# Recognition of a polar loop on uracil-DNA glycosylase by a nanobody

A surface made largely of loops, acidic side chains and exposed peptide groups is already well served by water. A binder must replace the hydrogen bonds it displaces while making use of whatever nonpolar surface lies between them. This was the problem facing a 126-residue nanobody directed at the type-4 uracil-DNA glycosylase of Dethiobacter alkaliphilus.

The target sequence was: MVNNMRERILFDLLVPGSEKKRLQKPAKVFAPLPVVEQPQTIAALSKDVLDCAQCGLRSQATQVVFGEGNPDADLLFVGEAPGAEEDAQGRPFVGEAGKLLNKILAAAEISREEVYITNVVKCRPPKNRTPNPDEAAACSEHLQKQIALLKPRIVVCLGSLATQALIDPQARVSAVRGRWFTKDGLQMMATFHPAALLRDPSRKRPVWEDIQKIRDAYRLHS

The starting nanobody sequence was: DVQLVESGGGLVQAGGSLRVSCAASGRTSGTKTMGWFRQAPGKEREFVAAIFLKKGHTYYADSVKGRFTISRDSAKNTVYLQMNSLKPEDTAVYYCAAGRPLPFRYVTLLEKYDYWGQGTQVTVSS

Backbone model:
Amino acid sequence: MVNNMRERILFDLLVPGSEKKRLQKPAKVFAPLPVVEQPQTIAALSKDVLDCAQCGLRSQATQVVFGEGNPDADLLFVGEAPGAEEDAQGRPFVGEAGKLLNKILAAAEISREEVYITNVVKCRPPKNRTPNPDEAAACSEHLQKQIALLKPRIVVCLGSLATQALIDPQARVSAVRGRWFTKDGLQMMATFHPAALLRDPSRKRPVWEDIQKIRDAYRLHS
Amino acid sequence: DVQLVESGGGLVQAGGSLRVSCAASGRTSGTKTMGWFRQAPGKEREFVAAIFLKKGHTYYADSVKGRFTISRDSAKNTVYLQMNSLKPEDTAVYYCAAGRPLPFRYVTLLEKYDYWGQGTQVTVSS
């Protein structure tokens, strides 16, 4: 049975969903355009961030330190910025503060390989100075994209910069550490940065108290 | 103990497509990373693709990016490798591998995977 040409043409015109969709829903073909604006994978984001020049830190750093760990991790640690060892190796938390972080994780019976670790700022500041607000703001878009792709359950803010970037811009870590915050379905806790423990050992007990709370919450769904 | 069984290999002309599958059985609860490796005649086994089973993150060797897609069906405990735009140099035995959770920096390393299938042959003719 042969459909005549006129009926086929008319039928195509009378399929409003197709024509309406093309005319009324061009944004639905849309895709929220990330082949165009957002990477679809953490690996693709890493590639984009390695090419970043959004602030002046990149020109003085050896390389971008994106972060590392298990992309399936439910537990995300966020520090401040790379130091000298991190800059040289391209890996977060591999210097003295990083070695202390590894000891803290081990005491909590958490393998470094089961978590994800990153920083607010991905490039080493000259002489390890604290990043200024413009540098942190320029880099923090990468952190937001990382969190969106990693989809952790628990985020641990290590030190004031991470606390201010993720929990409360006006918070001081000493005042808010050890408390749970819920934001966008994520459980967040601040604690002292491991570098602060190297300078002031009296902070070890508060950090251990915080880590035990984090471990217990983390293991509830393991 | 996890058992991995590959299937779907065969002969295909250059430019064609093929999908291979890897079914996992046994004590799979600790298996969180699965990957594909391949070994061409006279060459060492090399990484092709991996998938992190909990959240579906993927990673590809540069030689297959844009042509190959790894995916999963959690209900069937099965991982797939869709191979498009096949080239003669893709000819190899394709092996499925599985292991504990791996960070990205270890995902390409054969020695980090605990379990291996026996392989399925893929042959791409000119």

All structures were predicted, and all outcomes computed from their interfaces rather than measured. Residues are numbered sequentially along each chain, without an antibody numbering scheme.

Initially, the binder's CDR2 loop engaged target residues P71 to D74, with F52 and H57 supplying ring surfaces and K54 and K55 forming salt bridges. From CDR3, binder residues P103, F104 and Y106 together covered target I42, G69, P71 and E113. Each mutant was built from, and compared with, the best design so far, called the working design.

## P103N

According to the prediction, P103N bound about as well as the working design. The binder's proline had rested against target G69 and E113. Asparagine kept the G69 contact and hydrogen-bonded to E113, but the backbone hydrogen bond between binder F104 and target G69 disappeared. Gain and loss may have cancelled, and proline was retained.

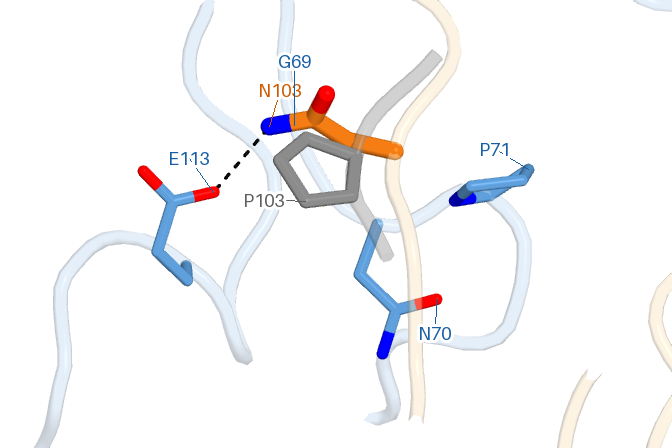
P103N is shown with target G69, N70, P71 and E113, the old side chain in gray, the new in orange and target residues in blue. The close-ups each come from a single predicted structure, whose polar contacts are dashed; the description keeps to bonds found in a majority of the models.

## F104P

For F104P, the modelled interface was far worse, and the change was rejected. Phenylalanine had lain against target I42 and P71 while its backbone hydrogen-bonded to that of G69. Proline lacks an amide hydrogen and restricts the backbone, either of which could have disrupted this pairing, although the mutant could not be placed reliably enough to tell.

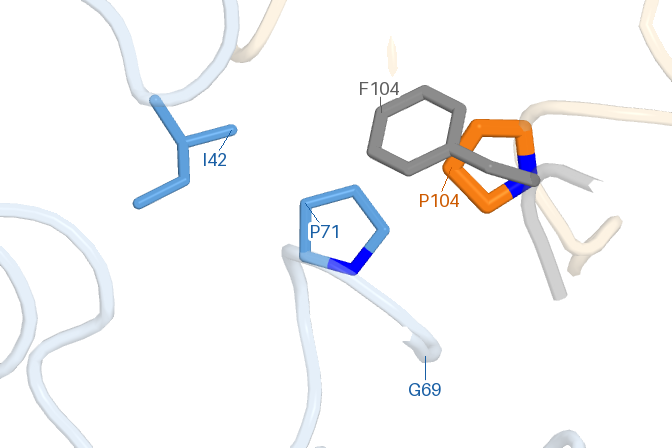
F104P is shown with target I42, G69 and P71.

## F52E

The binder with F52E was a far weaker predicted hit than the working design and was discarded. The original CDR2 ring had covered target P71 and D72, whereas the mutant had no dependable binding geometry. Glutamate probably sacrificed the nonpolar contact with proline while bringing negative charge near an aspartate.

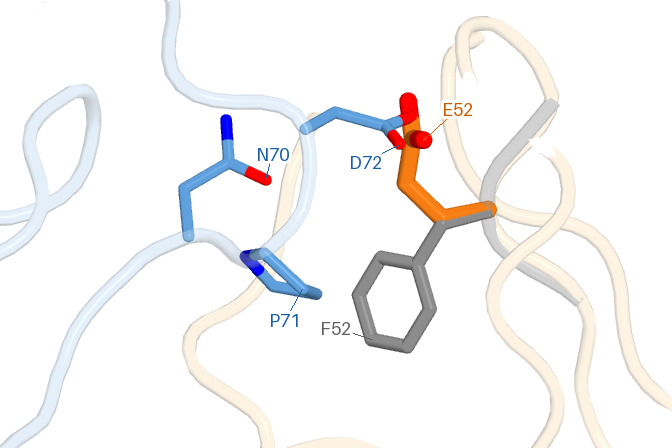
F52E is laid onto the earlier design's pose beside target N70, P71 and D72.

## Y106F

With Y106F, the modelled binder appeared to hold the target about as tightly. The CDR3 tyrosine had leaned on target E113, which phenylalanine only grazed. The hydroxyl therefore seemed to contribute little in this background, and the change was not adopted.

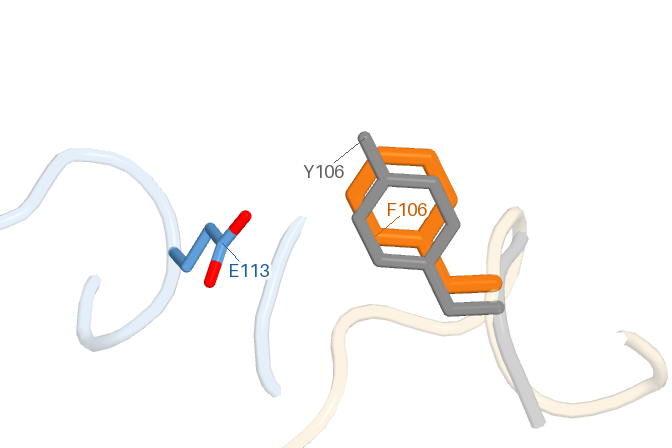
Y106F is shown with target E113.

## F52H

Introducing F52H produced a large decline in predicted binding. No trustworthy arrangement emerged to replace phenylalanine's contacts with target P71 and D72. Since histidine is aromatic and usually neutral, charge repulsion could not explain both results at this position. A larger, hydrophobic ring appeared to matter, and F52 stayed.

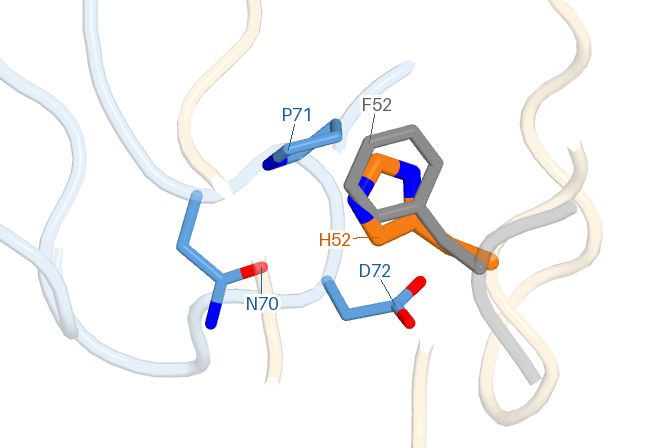
F52H is shown with target N70, P71 and D72.

## Y106H

The Y106H mutant's computed affinity was essentially maintained. Histidine made only marginal contact with target E113, where tyrosine had rested, and the binder shifted on the target. This position seemed to accept rings of differing polarity, but the working design kept tyrosine.

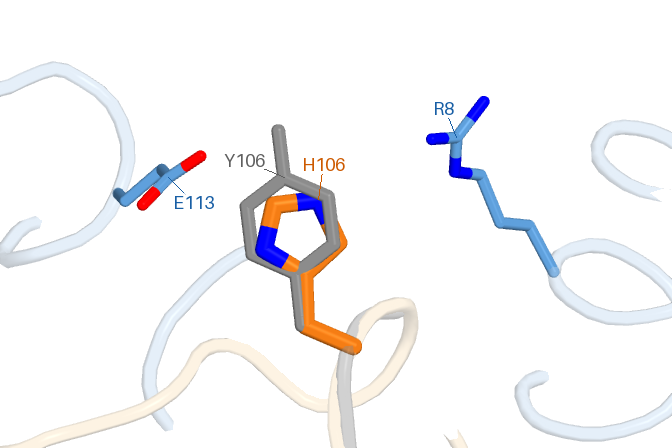
Y106H is shown with target R8 and E113, the old binder laid onto the new pose.

## Y59F

The prediction indicated that Y59F bound much as the working design did. This CDR2 tyrosine had contacted target A43, and phenylalanine also reached I42 and P71. The binder shifted, however, so that its F104 left those same two residues and its Y106 left target E113. Contact was apparently redistributed without net benefit, and the change was set aside.

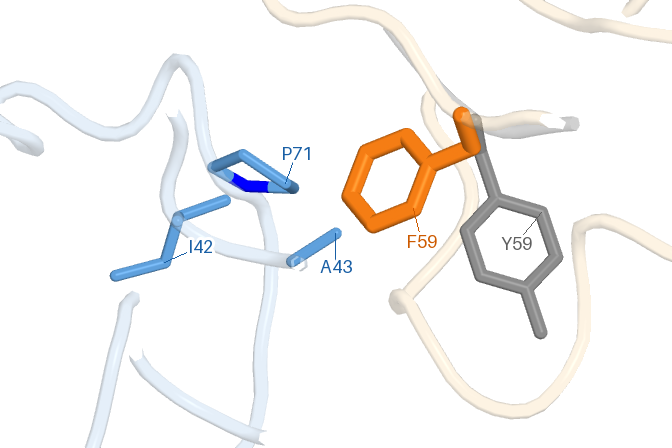
Y59F is shown with target I42, A43 and P71.

## F104R

For F104R, the interface was predicted to bind far worse. Phenylalanine had engaged target I42, G69 and P71, but the arginine mutant could not be positioned with confidence. Unlike proline, arginine retains the amide hydrogen, suggesting that its length or positive charge was unsuitable here. It was not carried forward.

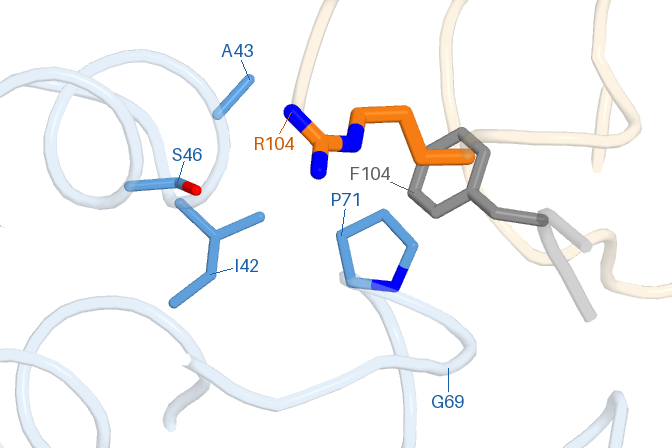
F104R is shown with target I42, A43, S46, G69 and P71.

## L53R

The binder carrying L53R was a weaker computed hit and was dropped. Leucine had contributed a CDR2 backbone hydrogen bond to target D72, which arginine could in principle also make. The mutant's placement was uncertain, so the contacts left the decline unexplained.

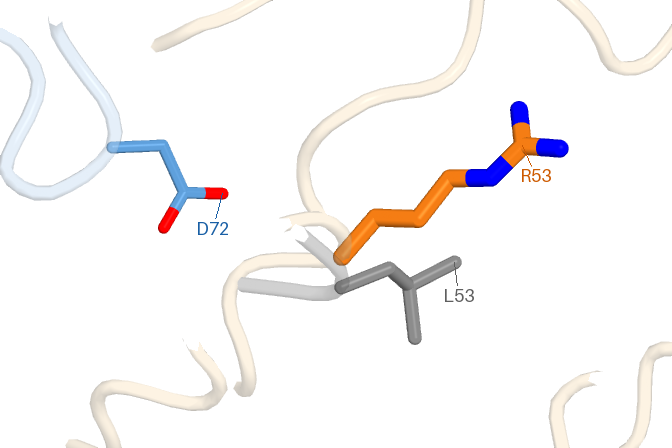
L53R is shown with target D72.

## K55H

With K55H, the binder was expected to bind about as tightly as before. Lysine had formed a salt bridge with target D74 and hydrogen bonds to the backbones of D72, A73, L150 and K151. Histidine kept the bond to L150, its own backbone bond to D72 and close contact with that residue, and it also lay against K151. This added contact may have offset the lost polar interactions, but lysine was retained.

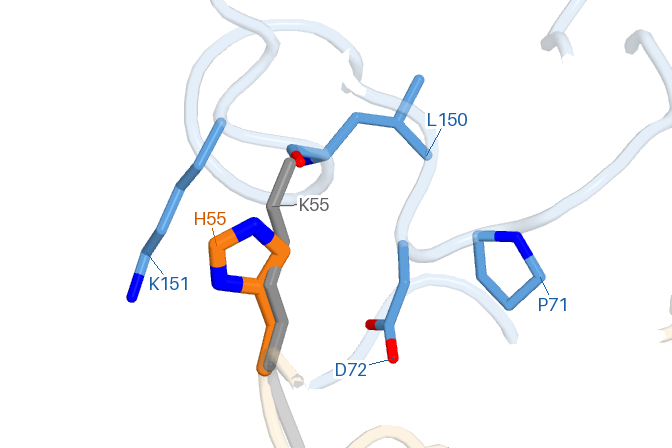
K55H is shown with target P71, D72, L150 and K151, the old binder laid onto the new pose.

## F104E

Introducing F104E gave an improvement in predicted binding, and this mutant became the working design. Glutamate gave up the ring's contacts with target I42 and P71 but preserved the backbone pairing with G69. It also settled against target Y116 and hydrogen-bonded to it, while binder Y59 gained contact with target P71.

A carboxylate is a good acceptor for a tyrosine hydroxyl, a role that the side chains of phenylalanine, proline and arginine cannot fill in the same way. Adding this partner while keeping the backbone bond plausibly explained glutamate's advantage.

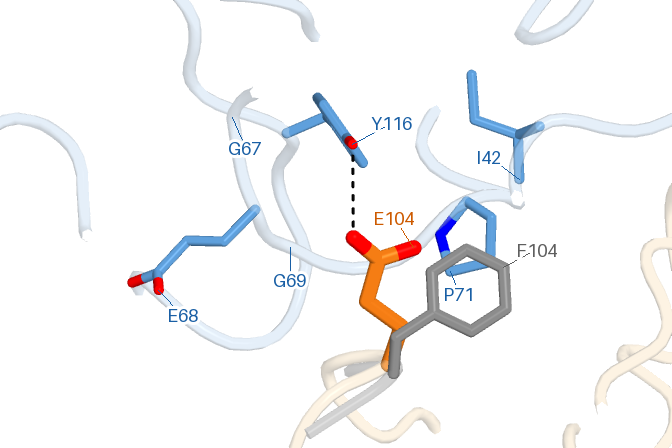
F104E is shown with target I42, G67, E68, G69, P71 and Y116.

## G56I

The predicted affinity of the G56I mutant decreased relative to the working design, which now carried F104E. Glycine and isoleucine both only brushed target D72, but neighbouring binder H57 lost its hydrogen bond to the backbone of target L149. A branched residue may have disfavored a CDR2 conformation accessible to glycine, which was kept.

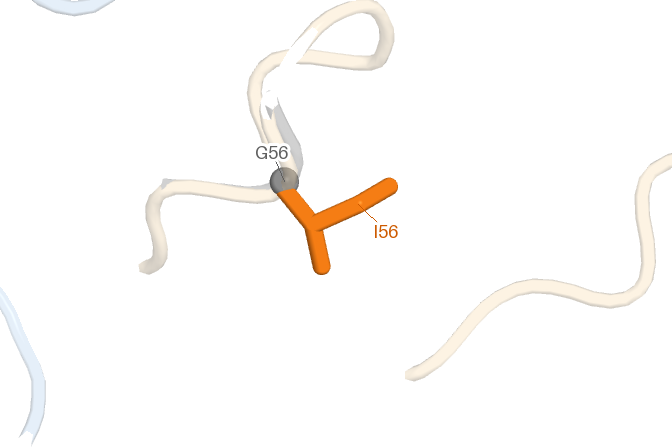
G56I is shown with no target residue near enough to be drawn.

## Y106V

According to the prediction, Y106V bound worse than the working design, and it was rejected. In this background tyrosine made only glancing contact with target E113, and valine made no consistent contact with the target. The backbone hydrogen bond from binder L53 to target D72 was also lost. Given the earlier tolerance of phenylalanine and histidine, a ring here may have helped indirectly by supporting the loop's shape.

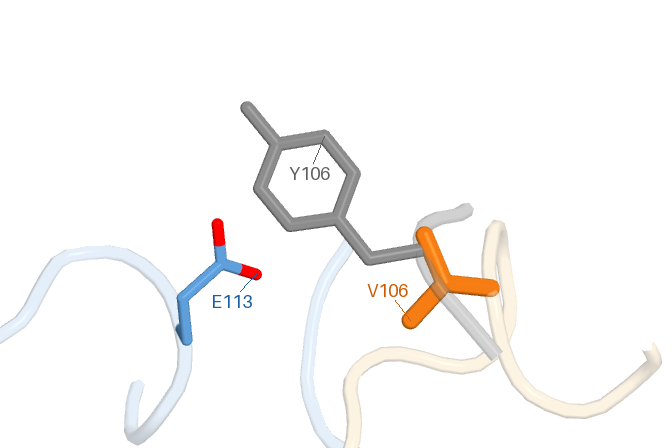
Y106V is shown with target E113.

## K54R

For K54R, the modelled interface bound much the same. Arginine reproduced lysine's salt bridge with target D74, along with its backbone hydrogen bond and close contact with D72. An additional hydrogen bond to the D72 backbone brought no evident benefit. Either cation seemed adequate, and lysine remained.

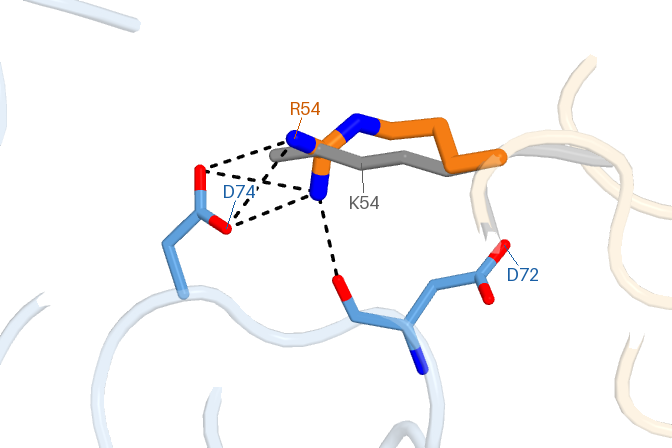
K54R is shown with target D72 and D74, the old binder laid onto the new pose.

## P101L

The binder with P101L was a stronger predicted hit than the working design, and the change was kept. Proline had scarcely reached target N70, and leucine had no persistent target contact of its own. Instead, adjacent binder L102 came to lie against target N70, E113 and E114.

Removing proline's constraint may have let CDR3 seat this neighbour. That apparently outweighed the loss of the hydrogen bonds from binder L53 and H57 to target D72 and L149, respectively, and of the close packing between binder E104 and target Y116.

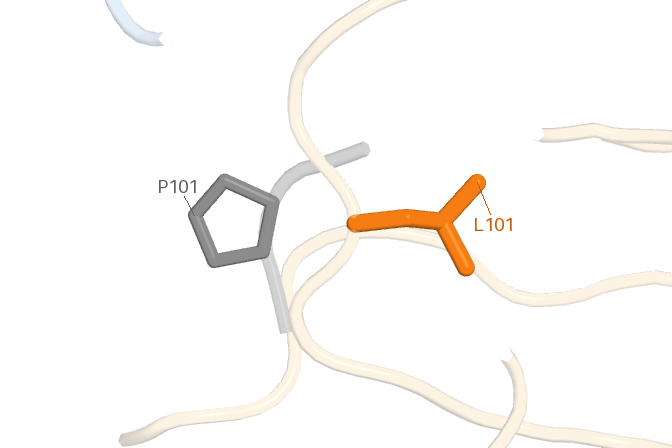
P101L is shown with the old binder laid onto the new pose and no target residue near enough to be drawn.

## P101L+F104E

The best design overall was P101L+F104E, which had a confidently modelled interface and was predicted to bind far better than the starting nanobody.

Its sequence was: DVQLVESGGGLVQAGGSLRVSCAASGRTSGTKTMGWFRQAPGKEREFVAAIFLKKGHTYYADSVKGRFTISRDSAKNTVYLQMNSLKPEDTAVYYCAAGRLLPERYVTLLEKYDYWGQGTQVTVSS

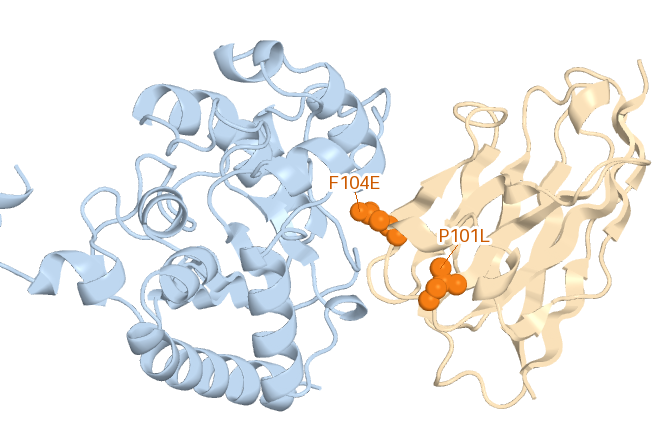
The whole final complex is shown with the target in pale blue, the binder in pale orange and the side chains differing from the start as orange spheres.

In the binder's CDR2, the predictions favored a hydrophobic ring at position 52 over target P71 and D72, with H57 and Y59 covering the nonpolar patch of target I42, A43 and P71. Lysines at binder positions 54 and 55 paired with target D74 while their backbones bonded to D72, although arginine at 54 or histidine at 55 served comparably.

In CDR3, they favored glutamate at 104, hydrogen-bonded to target Y116 and paired through its backbone with G69. Leucine was preferred to proline at 101, apparently because it let binder L102 reach target N70, E113 and E114. Position 106 suited an aromatic ring, and its tyrosine hydrogen-bonded to target E113 in the final model.

The predictions argued most strongly against glutamate or histidine at binder position 52 and proline or arginine at 104. They also disfavored arginine at 53, isoleucine at 56 and valine at 106, suggesting that even side chains with little direct target contact need to suit the loops that carry the interface.